Designing a minibinder against a nucleotide modification associated domain-containing protein

A tyrosine beside a hydrophobic patch of valine, methionine and isoleucine marks the site on our target, a nucleotide modification associated domain-containing protein. All structures and binding outcomes here are computed predictions, not laboratory measurements.

Target sequence: MNKTDKHKEICKRLNELYAAKNKDYGDSFGIGFKEYGLVMPSIRLDDKLSRYKQLIKNKAEVKDESIIDTLMDLANYSIMTIIELENEDTE

Starting binder, 91 residues: MTPEQRRQQRVAERLARKAERIIKRARRLAGGPEQKRELKLAIAFVRASGYIVTESIRQNRDYDEQLRSYRRAIRDLDALARRLRREKAAQ

Predicted structure:
Amino acid sequence: MNKTDKHKEICKRLNELYAAKNKDYGDSFGIGFKEYGLVMPSIRLDDKLSRYKQLIKNKAEVKDESIIDTLMDLANYSIMTIIELENEDTE
Amino acid sequence: MTPEQRRQQRVAERLARKAERIIKRARRLAGGPEQKRELKLAIAFVRASGYIVTESIRQNRDYDEQLRSYRRAIRDLDALARRLRREKAAQ
């Protein structure tokens, strides 16, 4: 599988993860975005980047799955922010 | 809610009360439009961070990293309040 196809497969997994969490917990990200604007996603993104930095400092005890999970959350928070920004443009 | 989630909620509530005391004090200290703009942003970070911690507790995930961000936002607000006090005293 080439990297373009792998990227597509990861995007599918990102969507599946988002859909499952949204079903379980509702749209708390959208509610927070409406109340706090772009400040709210900036905190979410910073927290996941900070966790990534902590994981790489302790890499001898860290499984790759933990790093991947953190990066998947970071990626989804980015996509979710784009969704909220595009929704503002349409009403 | 689990006993651990109840403990987390008590910590978050204590921080929220501390934050609101600092906010109230800082609002009395800010005089000009630049100081008020700085304060508005710092309050937004604190309140958004508190919301995120509450959601992390409800979702039973990411509490430690979200708590660190909340404490940092409160520390930044407190530092701003101390600076505003010094600037007001110098008038």

That tyrosine is target Tyr36, and the patch is Val39, Met40 and Ile43. The binder's second helix lies across them and reaches target Ser28 and Tyr25, while the following loop and third helix face the target's charged Asp46, Asp47 and Lys48. Every mutation is made in the binder and judged against the current lead, initially this starting design.

1. Q: Would you keep the F45W+E55D design or drop it? A: Either way; predicted binding hardly shifts, so the lead stays. On the binder's second helix, Trp45 covers target Val39 and Ile43 just as phenylalanine did. The shorter Asp55 hydrogen-bonds to target Ser28, which glutamate only rested against, and forms a salt bridge with target Arg44, for no net gain.

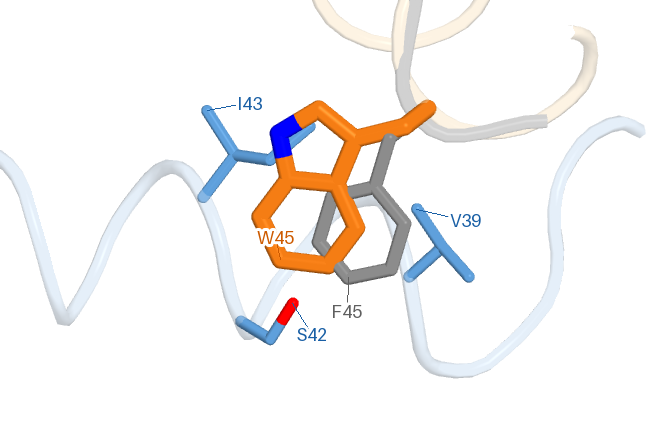
F45W, with the old side chain in gray, the new one in orange, and target Val39, Ser42 and Ile43 in blue. Throughout, dashed lines are the polar contacts of just the one model drawn; the discussion ignores those that don't recur across predictions.

2. Q: Does A48L improve binding, or is it a liability? A: It's predicted to be a severe liability. Binder Ala48, on the second helix, nestles against target Tyr36 and Met40; with leucine, the binder cannot be placed reliably. There is probably room for little more than a methyl group.

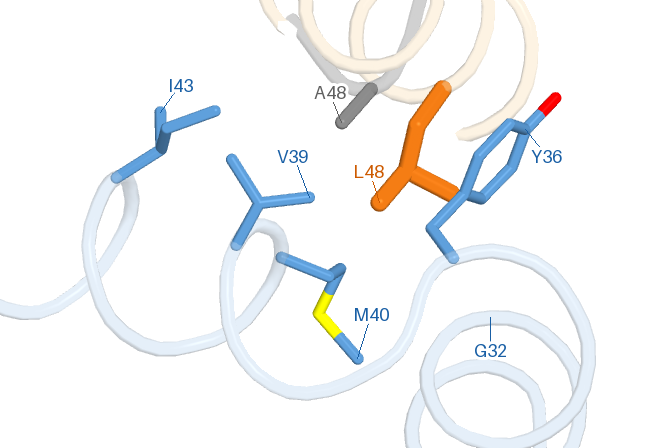
A48L beside target Tyr36, Val39, Met40 and Ile43.

3. Q: Does Q59F compromise binding? A: Yes, modelled binding is compromised. Phenylalanine at the end of the second helix still leans on target Tyr25, but glutamine's hydrogen bond to target Ser28 goes, as does this position's backbone bond to Tyr25. Binder Arg58 also releases that tyrosine's backbone. New contacts elsewhere apparently cannot compensate.

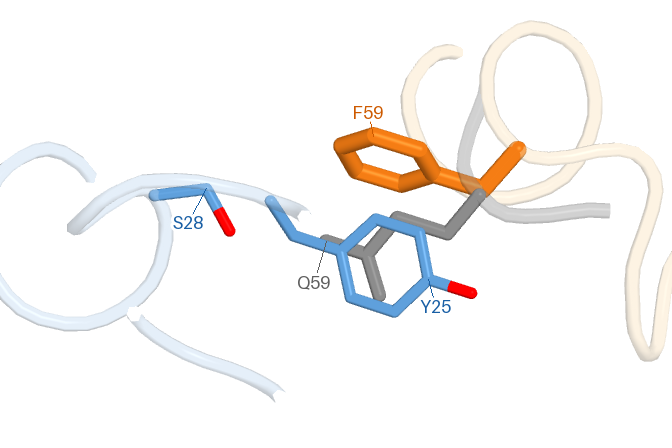
Q59F with target Tyr25 and Ser28.

4. Q: How would you rate Y51I for binding? A: Harmful, by prediction. Binder Tyr51, on the second helix, lies against target Gly32 and Tyr36 and hydrogen-bonds to the backbone of target Ser28. Isoleucine retains only the Tyr36 contact, presumably lacking both the reach and the hydroxyl for the rest.

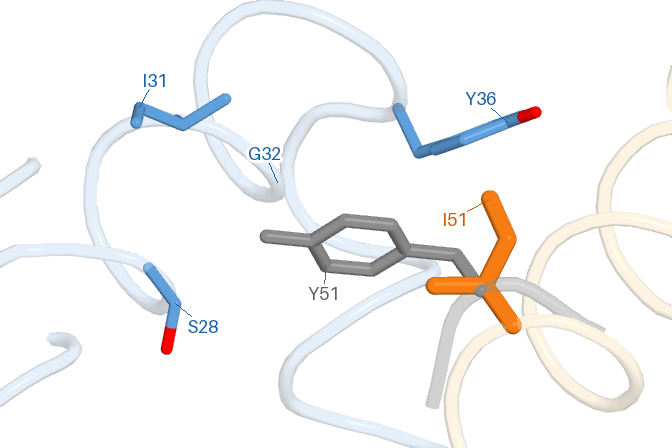
Y51I among target Ser28, Ile31, Gly32 and Tyr36.

5. Q: Is the interaction likely to be reinforced by Y51R? A: No, it is expected to be badly undermined. No dependable bound arrangement emerges. Arginine has length and can donate hydrogen bonds, but a flexible, charged chain seems a poor substitute for a ring against target Gly32 and Tyr36.

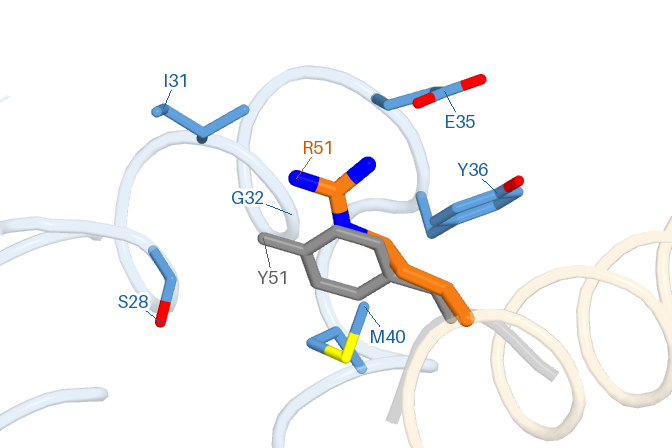
Y51R near target Ser28, Gly32, Glu35 and Tyr36.

6. Q: Does R61A+R72F raise binding? A: It doesn't; computed binding is about flat, and the starting design still leads. Alanine in the binder's loop removes a positive charge near target Lys21 and Lys48, while phenylalanine on the third helix gives up a salt bridge to target Asp46. Neither replacement makes a lasting contact. The effects may cancel, or both may be small.

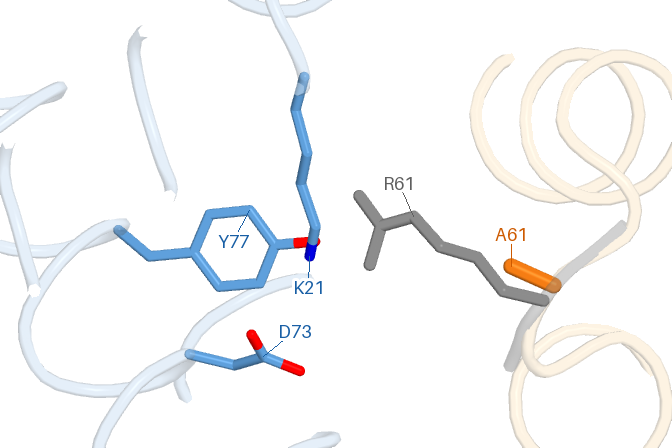
R61A with target Lys21, Asp73 and Tyr77.

7. Q: Would you keep the I52W design or drop it? A: Keep it; predicted binding improves, and it becomes the current lead. Binder Ile52, on the second helix, touches target Met40, Ile43 and Arg44. Tryptophan holds these, extends to target Phe29 and Tyr77, and hydrogen-bonds to the Met40 backbone. Its broad ring and NH group plausibly explain the gain.

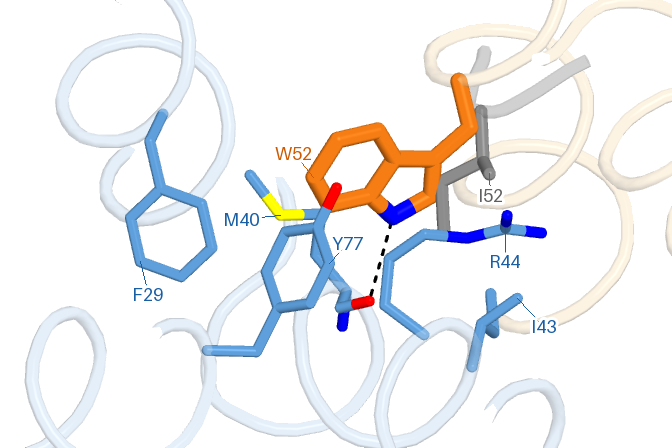
I52W among target Phe29, Met40, Ile43, Arg44 and Tyr77.

8. Q: Does A44D+D62L improve binding, or is it a liability? A: It's a major liability in the prediction, which yields no trustworthy complex. Binder Ala44 only grazes target Val39, and the loop's Asp62 has no stable partner in the current lead. A carboxylate beside the hydrophobic patch could be costly, or leucine could disturb the loop; this design cannot separate the two.

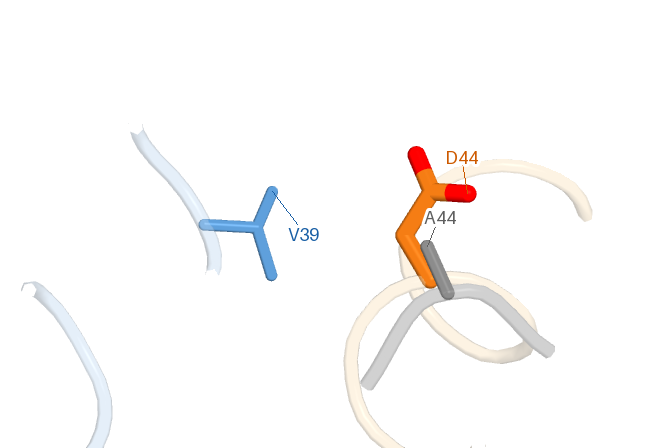
A44D beside target Val39.

9. Q: Does Y51S+W52I compromise binding? A: Yes, modelled binding is heavily compromised. Serine keeps target Tyr36 but loses Gly32 and the Ser28 backbone bond, while isoleucine reaches only target Ile43 and Arg44. Hydrogen bonds to target Tyr25 vanish too. Shrinking both neighbours probably loosens the second helix's fit.

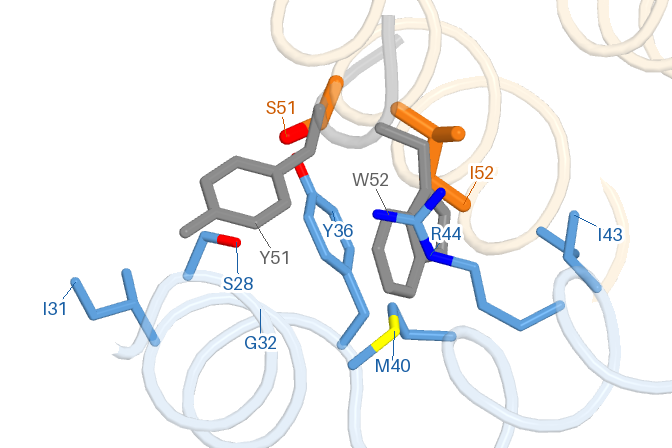
Y51S+W52I facing target Ser28, Gly32, Tyr36, Met40, Ile43 and Arg44.

10. Q: How would you rate Q66A for binding? A: Beneficial, by prediction, so the current lead now carries I52W+Q66A. Glutamine on the third helix presses on target Arg44, whereas alanine just brushes Arg44 and Asp47. Binder Ser56 now hydrogen-bonds to that arginine, binder Glu55 bonds to target Ser28, and binder Ser49 meets target Ile43. Trimming the side chain may let the helices settle better, despite lost bonds to target Tyr25 and Lys21.

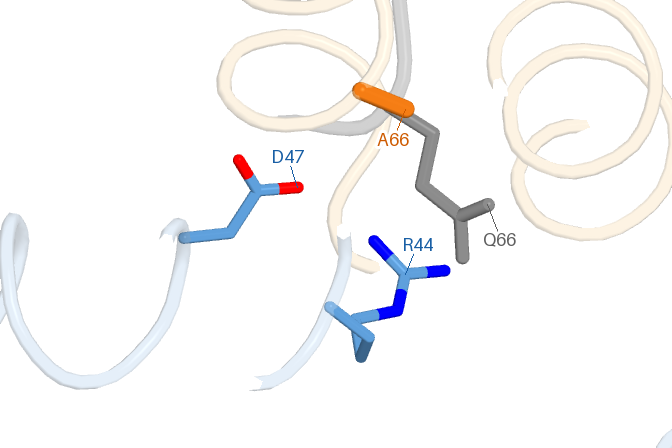
Q66A with target Arg44 and Asp47.

11. Q: Is the interaction likely to be reinforced by Y51M? A: No, it is expected to be greatly undermined. Methionine touches target Ile31, Gly32 and Tyr36 but cannot supply tyrosine's hydrogen bond to the Ser28 backbone. Binder Trp52 also loses hold of target Phe29 and Met40. Hydrophobic contact alone appears insufficient here.

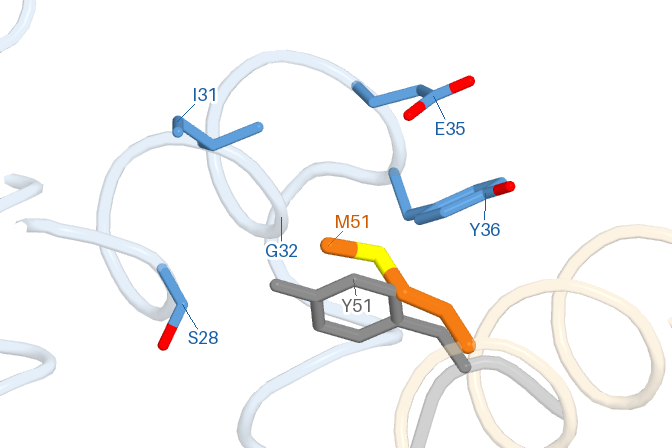
Y51M among target Ser28, Ile31, Gly32 and Tyr36.

12. Q: Does R72K raise binding? A: It doesn't; computed binding is essentially level, and the lead is unchanged. Binder Arg72 only skims target Asp46 in the current lead, and lysine finds no steady partner, so there is probably little to lose.

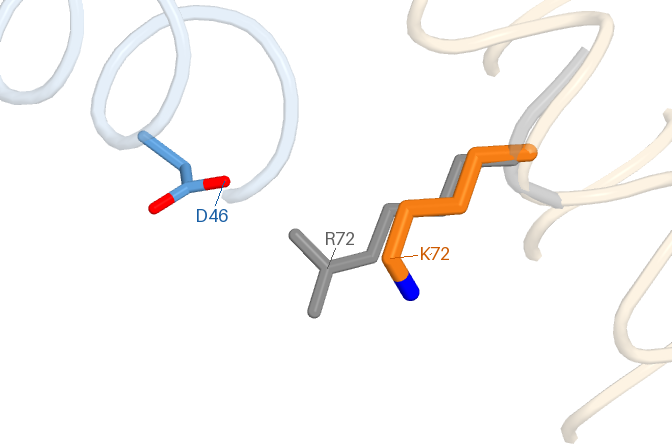
R72K beside target Asp46.

13. Q: Would you keep the W52I+D76N design or drop it? A: Keep it; predicted binding improves, making it the current lead. The restored isoleucine touches target Met40, Ile43 and Arg44 but gives up Phe29, Tyr77 and the Met40 backbone bond. Binder position 76, on the third helix, makes no lasting contact as either aspartate or asparagine. The contacts don't explain this gain, and neither mutation can take the credit alone.

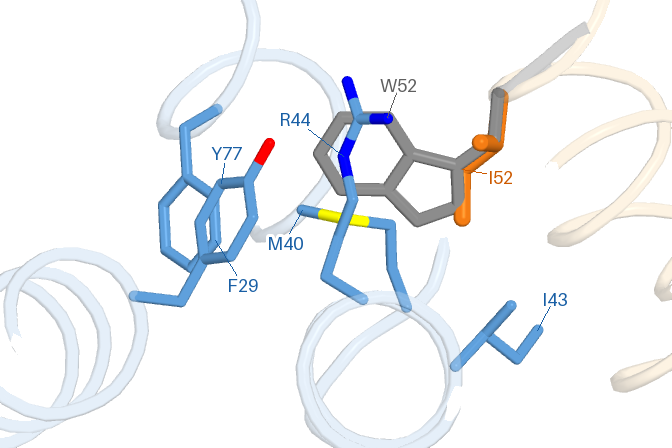
W52I among target Phe29, Met40, Ile43, Arg44 and Tyr77.

14. Q: Does R58Q improve binding, or is it a liability? A: It's a predicted liability. Binder Arg58, late in the second helix, hydrogen-bonds to the backbone of target Tyr25. Glutamine scarcely reaches that residue, suggesting that arginine's length matters, even though other polar contacts form with target Ser28 and Arg44.

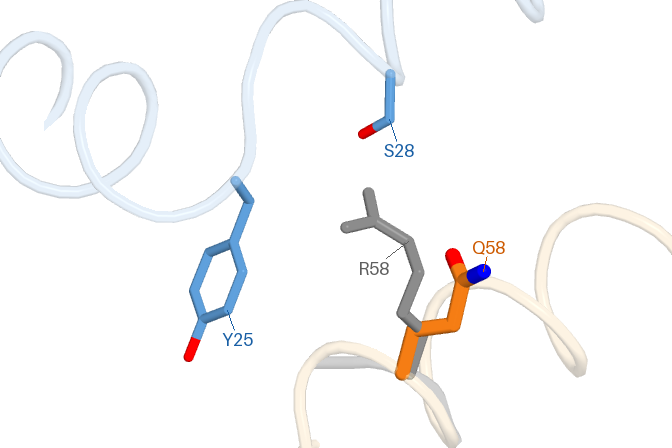
R58Q with target Tyr25 and Ser28.

15. Q: Does A48M compromise binding? A: Yes, modelled binding is severely compromised. Replacing the alanine tucked against target Tyr36 and Met40 leaves no convincing docked structure. Methionine is more flexible than leucine yet fares similarly, which points to size as the problem.

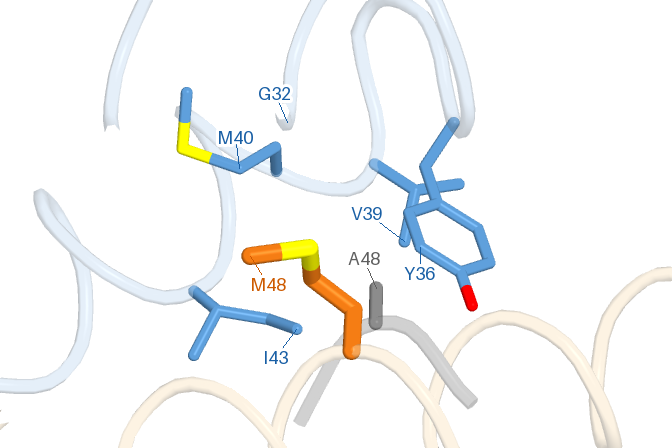
A48M beside target Tyr36, Val39, Met40 and Ile43.

16. Q: How would you rate R72K in the current lead? A: Neutral, by prediction, so arginine stays. This time binder Arg72 has a salt bridge to target Asp46, and lysine loses it without noticeable cost. That bridge probably contributes little.

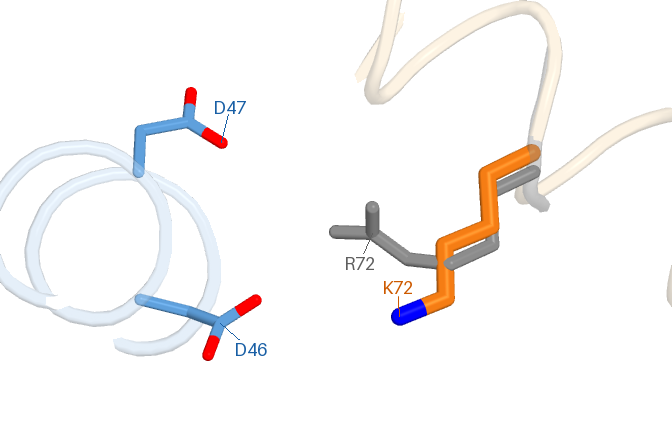
R72K with target Asp46 and Asp47.

The best overall is design 13. With position 52 back to isoleucine, it differs from the start only by Q66A+D76N, yet it is predicted to bind far better, through a confidently modelled interface.

Final binder: MTPEQRRQQRVAERLARKAERIIKRARRLAGGPEQKRELKLAIAFVRASGYIVTESIRQNRDYDEALRSYRRAIRNLDALARRLRREKAAQ

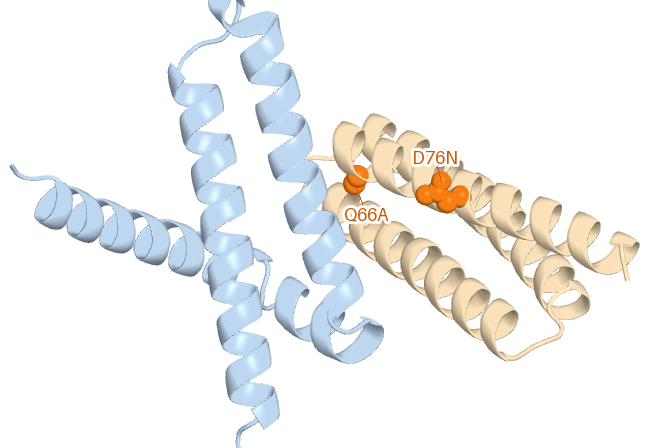
The final complex, with the target in pale blue, the binder in pale orange, and the Q66A+D76N side chains as orange spheres.

So what does this target want? The predictions favor an interface carried by the binder's second helix: a small Ala48 against target Tyr36 and Met40, a Tyr51 that both covers target Gly32 and bonds to the Ser28 backbone, and a long Arg58 with a polar Gln59 at target Tyr25. Binder position 45 suits an aromatic ring over target Val39 and Ile43. Position 52 suits a hydrophobic side chain: tryptophan helps as a single mutation, although the best design has isoleucine.

On the binder's third helix, the predictions favor alanine over glutamine at 66, accept asparagine at 76 without isolating its effect, and care little about 72. They argue against bulk at 48, replacing the tyrosine at 51, glutamine at 58, phenylalanine at 59, and the combination A44D+D62L.